The starting design was an 88-residue minibinder that laid a short strand along an exposed strand of its target, with helices covering the neighbouring surface. The target was a Shroom3-like protein from Lophotrochozoa, possibly a single domain of it.

Target sequence: MTEGSRRLEVRALEVVLKGGSPWGFSLKGGAEIRSALTVSKVEPDGKANGLLEAGDILLSINDVHCRSRAEAIQLVKSAFNTLTLTVWR

Starting sequence: DNVLIFDFENFSLLRKISAEELNYLAEILIQIYKRKRESLSKDQKEIIKEFFKLYIKLTKERGGYEEYKKQIKKYKKVIEELEKEEKQ

Binding was never measured; all structures and outcomes here are computed predictions.

The binder's Leu4 and Phe6 paired backbone to backbone with target Val10 and Leu8, while their side chains rested on target Trp88 and Val10, respectively. From the binder's second helix, Tyr24, Ile28, Gln31 and Ile32 covered a patch formed by target Trp88, Ile57 and Val10. Around this patch, binder Glu21, Asp43 and Glu67 made salt bridges to target Arg67, Arg6 and Arg34. Each variant was built from and compared with the best design so far, called the reference.

With the swaps Asn2→Gln, Val3→Thr and Arg35→Lys, predicted binding stayed level. Gln2 kept the backbone hydrogen bond to target Ala12, and Thr3 formed a hydrogen bond to target Arg11. On the second helix, Arg35 had bridged target Glu53 and Asp56 while lying near the like-charged target Arg89. Lysine kept only the Asp56 bridge, perhaps giving up attraction and repulsion together. The starting design remained the reference.

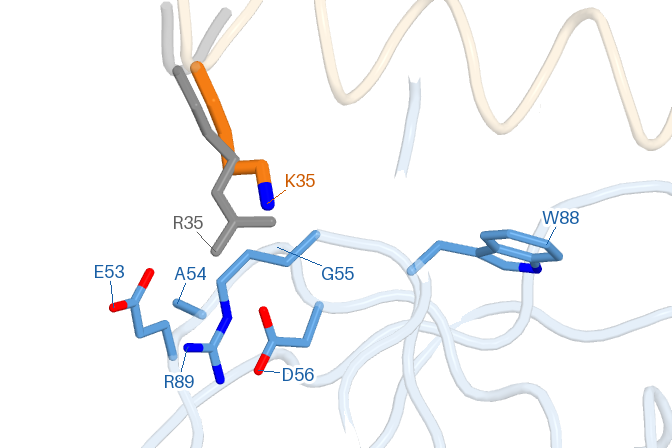
Arg35→Lys, with the old side chain in gray, the new one in orange, and target residues including Glu53, Asp56 and Arg89 in blue. The close-ups each come from a single predicted structure, whose polar contacts are dashed; the description keeps to bonds found in a majority of the models.

Once Arg35→Ile and Ile47→Asp were introduced, the binder was predicted to hold the target more loosely. Ile35 made no lasting contact. On the third helix, Asp47 exchanged packing against target Arg7 for a salt bridge to target Arg6, and elsewhere binder Ile28 came away from target Ile57. The new bridge apparently could not offset the losses, and neither swap was kept.

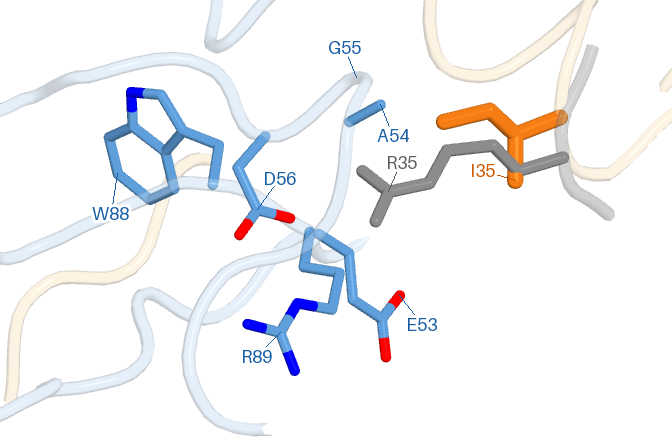
Arg35→Ile beside target Glu53, Gly55, Asp56 and Arg89.

Ile5→Tyr in the strand and Tyr24→Glu in the second helix together disfavored modelled binding. Tyr5 extended its packing from target Arg7 to Glu9. Glu24 lost the tyrosine's hydrogen bond to target Trp88 and paired with target Arg67, but binder Glu21 lost its own bridge to that arginine. The added acid may simply have competed for an occupied partner. The reference was unchanged.

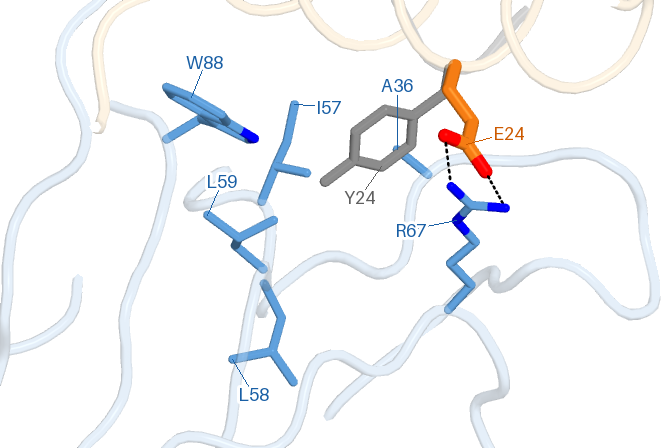
Tyr24→Glu among target Ile57, Leu59, Arg67 and Trp88.

The variant with Ile30→Val, Arg35→Val and Gln44→Glu was computed to be affinity-enhancing. Binder position 30 had no stable contact before or after. Val35 gave up the arginine's salt bridges and only grazed target Gly55, while Glu44, on the third helix, stayed against target Leu8 but lost a hydrogen bond to the target's Arg7 backbone. Binder Phe6 and Leu29 both gained packing against that leucine. Better burial of it, or less repulsion from target Arg89, could explain the gain, though no swap was tested alone. This variant became the reference.

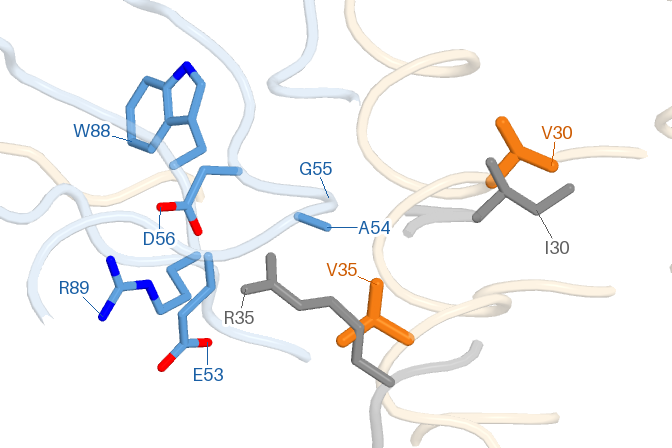
Arg35→Val and Ile30→Val, shown with target Glu53, Gly55, Asp56 and Arg89.

Asn23→Ser, Leu40→His and Tyr68→Phe made for a worse binder in the prediction. On the second helix, the shorter Ser23 lost a hydrogen bond to the backbone of target Arg34, as did binder Gln71, although binder Glu67 gained a bond to that residue. Phe68 still lay against it, and loop position 40 still only brushed target Leu8. The altered bonding around target Arg34 may have contributed, and the swaps were dropped.

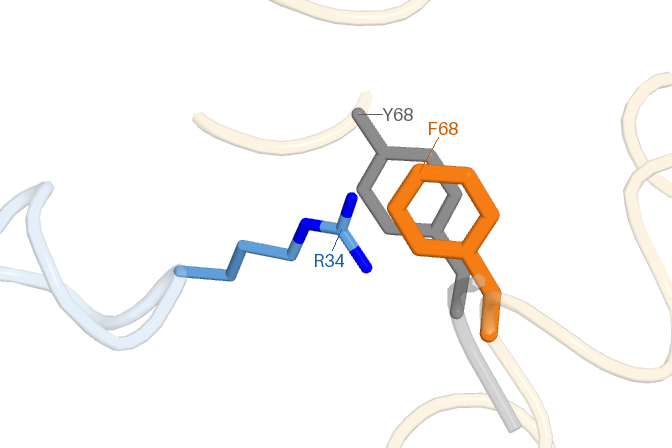
Tyr68→Phe next to target Arg34.

For Val3→Leu, Leu4→Phe and Asn23→Gln, the computed verdict was strongly destabilizing for binding. Phe4 lost both the backbone pairing with target Val10 and the packing against target Trp88. Leu3 left target Arg11, and binder Phe6 left target Val10, whereas Gln23 kept its bond to target Arg34. The bulkier residues probably pried the strand out of place. None was carried forward.

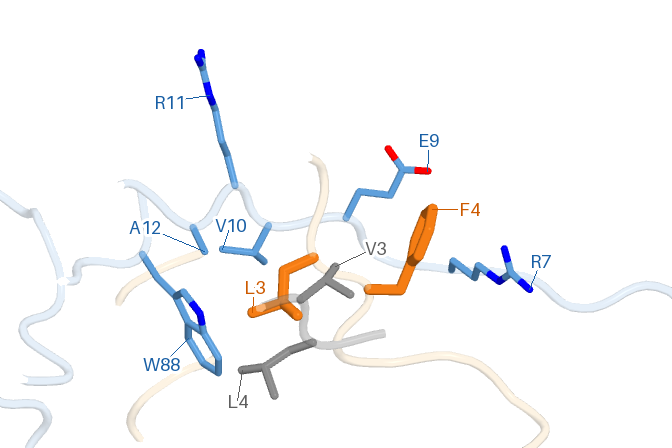
Leu4→Phe and Val3→Leu along target Glu9, Val10, Arg11 and Trp88.

Given Val3→Asn and Lys36→Arg, predicted binding rose. In the loop before the binder's strand, Asn3 replaced packing against target Arg11 with hydrogen bonds to target Glu9 and the Ala12 backbone. On the second helix, Arg36 kept the bond to the backbone of target Arg89 and also reached that of Glu9, as arginine's branched tip allows. These bonds plausibly secured the target's strand, outweighing hydrogen bonds lost at binder Asn2, Asn23 and Tyr24. Both swaps joined the reference.

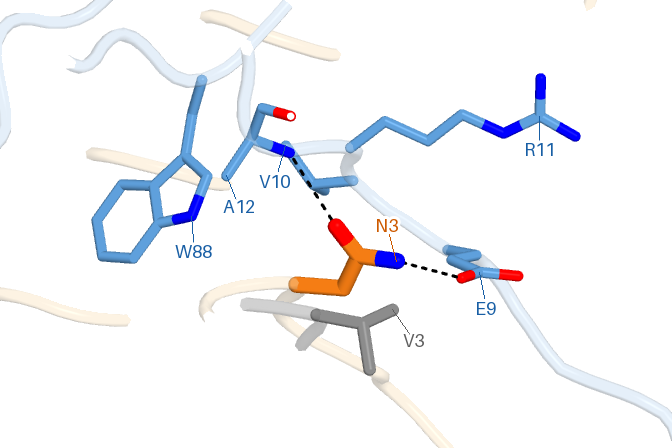
Val3→Asn beside target Glu9, Arg11 and Ala12.

With Ile5→Leu, Phe6→Arg and Ile48→Leu in place, the binder was expected to bind far more loosely. The backbone pairing with target Leu8 slipped from binder position 6 to position 5, and the new arginine made none of the phenylalanine's contacts with target Leu8 and Val10. Leu48 still touched target Leu8. Replacing a ring on this nonpolar surface with a charge was the likeliest cause, and the reference stood.

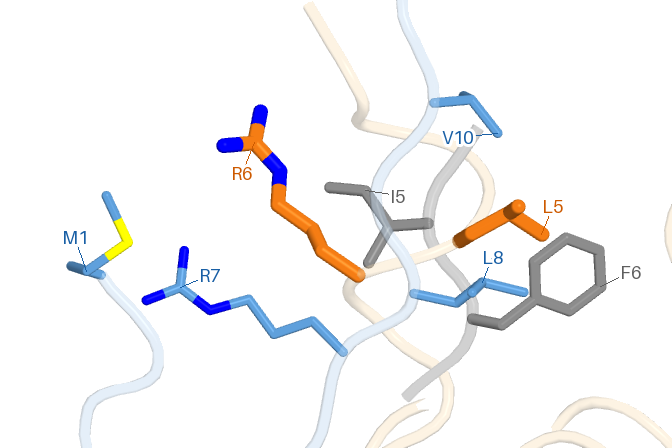
Phe6→Arg and Ile5→Leu near target Arg7, Leu8 and Val10, with the old binder overlaid on the new pose.

Two reversions at the interface, Asn3→Val and Val35→Arg, disfavored predicted binding. Val3 returned to target Arg11 and gave up the hydrogen bonds to target Glu9 and Ala12. Arg35 recovered its bridges to target Glu53 and Asp56, along with its proximity to target Arg89. The bridges seemed insufficient to cover those costs, so the reference kept Asn3 and Val35.

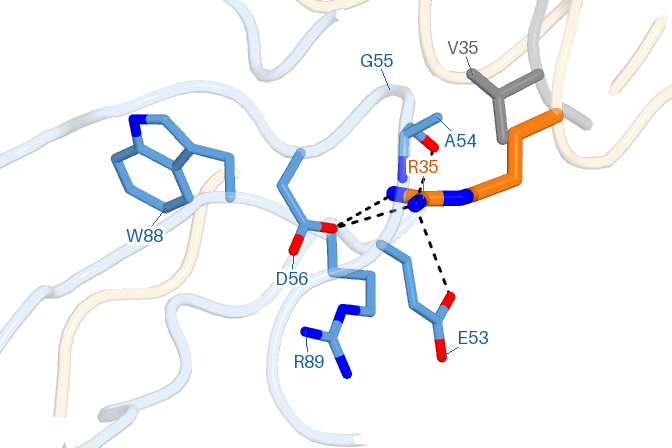
Val35→Arg with target Glu53, Ala54, Asp56 and Arg89.

The second-helix pair Glu27→Thr and Val35→Lys was modelled as affinity-preserving. Position 27 shifted its packing from target Arg34 and Ser35 to Ser35 and Ala36. Lys35 gained a salt bridge to target Asp56, while binder Gln31 lost its bond to the target's Gly55 backbone. Lysine again showed no clear advantage, and the pair was not retained.

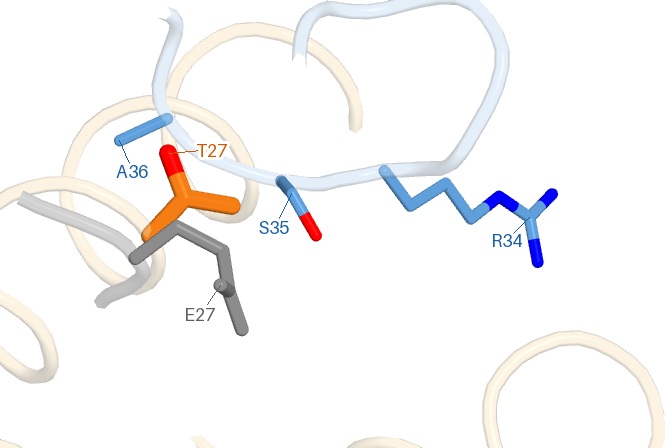
Glu27→Thr against target Arg34, Ser35 and Ala36.

Leu4→Lys and Gln31→Tyr were predicted to make a far worse binder. Their own contacts did not explain this: Lys4 still paired with target Val10 and lay against Trp88, and Tyr31 kept the glutamine's contacts with target Thr38, Gly55 and Ile57. Elsewhere, binder Tyr24 and Leu29 lost packing against target Trp88 and Leu8. A charge on the nonpolar patch or crowding by the ring might have been responsible. Both swaps were discarded.

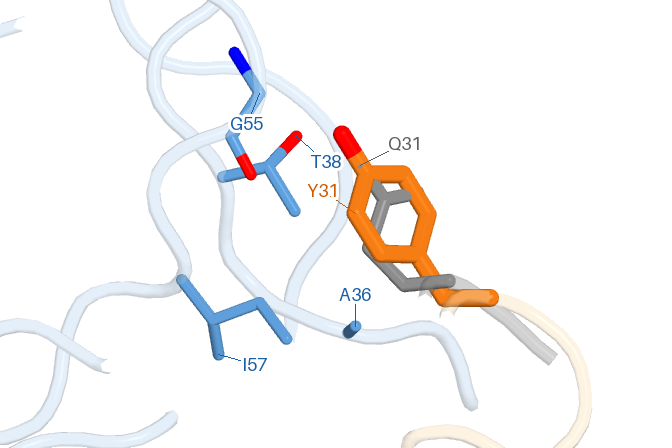
Gln31→Tyr among target Ala36, Thr38, Gly55 and Ile57.

The computed verdict on Asn3→Asp and Glu27→Gly was neutral for binding. Asp3 lost the bond to target Glu9 but touched Arg11 and kept the bond to the target's Ala12 backbone, which may be the more useful one. Gly27 only skimmed target Ala36, suggesting that the glutamate had contributed little. The reference stayed as it was.

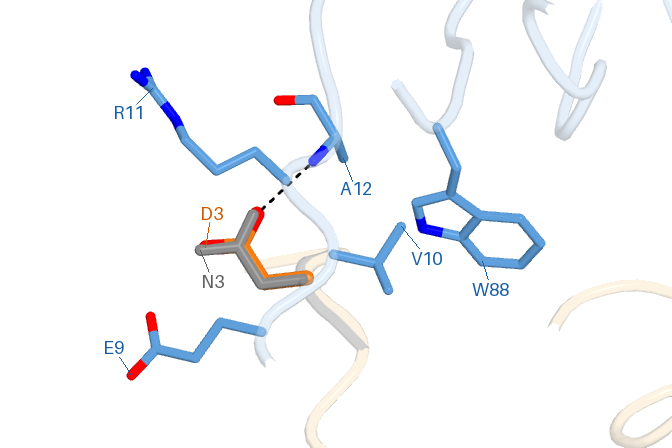
Asn3→Asp near target Glu9, Arg11 and Ala12.

Modelled binding held steady with Ile5→Val, Tyr68→Phe and Gln71→Glu. Val5, also a branched residue suited to strands, remained on target Arg7 and added Glu9. On the fourth helix, Phe68 stayed against target Arg34 while Glu71 hardly reached it. The Tyr68 hydroxyl therefore looked dispensable, although this variant did not replace the reference.

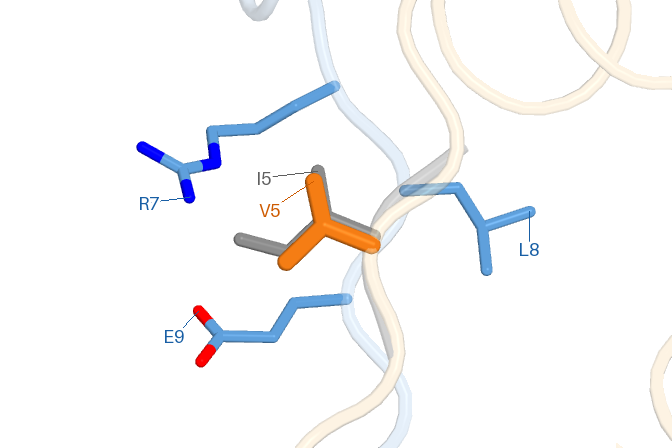
Ile5→Val alongside target Arg7, Leu8 and Glu9.

After Asn23→Gly and Ile47→Tyr, the binder was predicted to bind much as before. Gly23 gave up only a marginal contact with target Arg34, but Tyr47 lost the isoleucine's packing across target Arg6, Arg7 and Leu8. Binder Phe8 gained backbone pairing and packing with target Arg6, which may have compensated. Neither swap was kept.

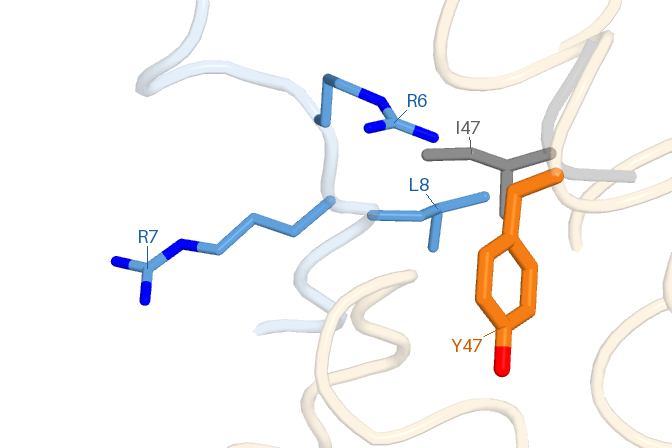
Ile47→Tyr with target Arg6, Arg7 and Leu8.

Ala19→Ser and Gln31→Val, both in the second helix, had a neutral influence on computed binding. Position 19 made no persistent contact with either residue. Val31 could not form the glutamine's bond to target Gly55 but still covered target Thr38 and Ile57, so packing appeared sufficient there. The reference was retained.

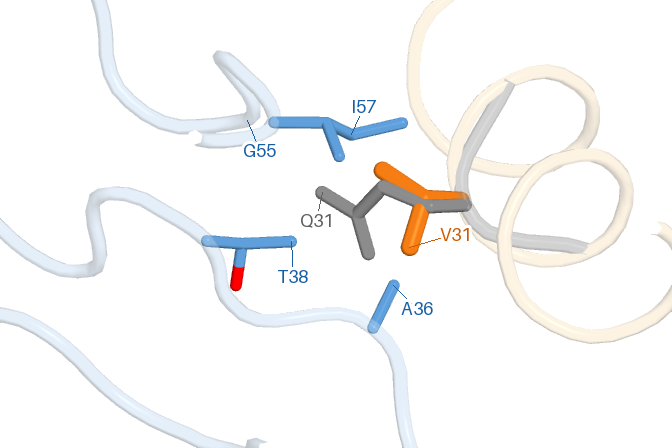
Gln31→Val beside target Thr38, Gly55 and Ile57.

Combining Glu27→Ser with Gln31→Val was predicted to preserve affinity. Ser27 left target Arg34, lay against Ser35 and Ala36, and hydrogen-bonded to the latter's backbone. Val31 again covered target Thr38 and Ile57. The new bond brought no evident gain, in keeping with a tolerant position 27, and the reference did not change.

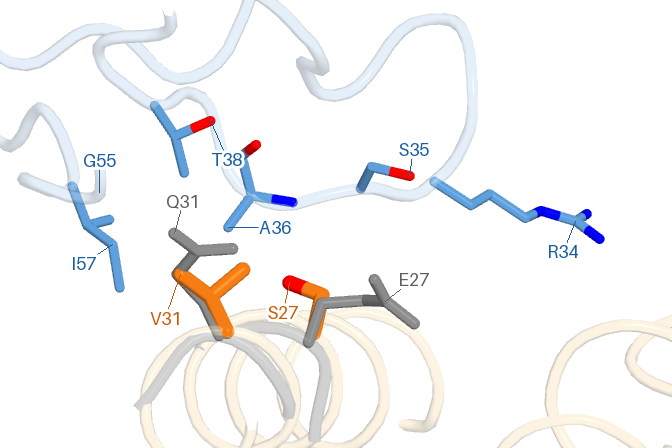
Gln31→Val and Glu27→Ser with target Ser35, Ala36, Thr38 and Ile57.

The best design overall carried Val3→Asn, Ile30→Val, Arg35→Val, Lys36→Arg and Gln44→Glu. It was predicted to bind far better than the starting design, and its interface was modelled with confidence.

Final sequence: DNNLIFDFENFSLLRKISAEELNYLAEILVQIYKVRRESLSKDEKEIIKEFFKLYIKLTKERGGYEEYKKQIKKYKKVIEELEKEEKQ

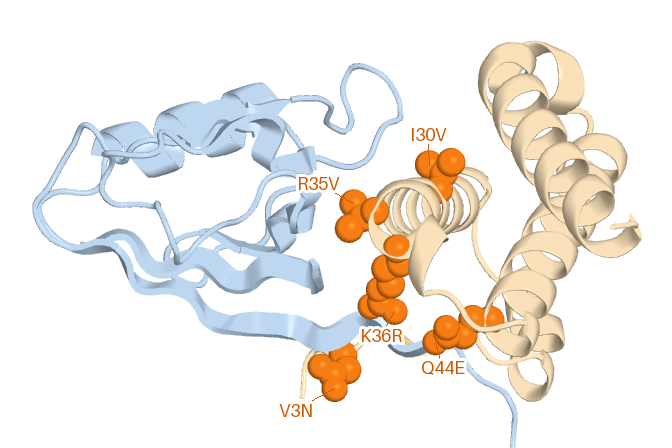
The final complex, with the target in pale blue, the binder in pale orange, and side chains that differ from the start as orange spheres.

For this target, the predictions favor a binder strand paired with target Leu8 and Val10, carrying leucine at position 4 and phenylalanine at position 6. In the best design, binder Tyr24, Ile28, Leu29, Ile32 and Ile48 completed the nonpolar cover over target Leu8, Val10, Ile57 and Trp88, while acids at 21, 43 and 67 met the surrounding arginines. The predictions also favor asparagine or aspartate at binder position 3 and arginine at 36, each bonding to the target's backbone. Valine sufficed at 35, position 27 accepted several small residues, and position 31 accepted glutamine or valine.

Because swaps always came in groups, the cautions are inferences. The predictions argue most strongly against extra bulk or charge at binder position 4 and charge at 6, and they leave tyrosine at 31 suspect. They also discourage trading Tyr24 or Ile47 for an acid, or restoring Arg35, merely to gain a salt bridge.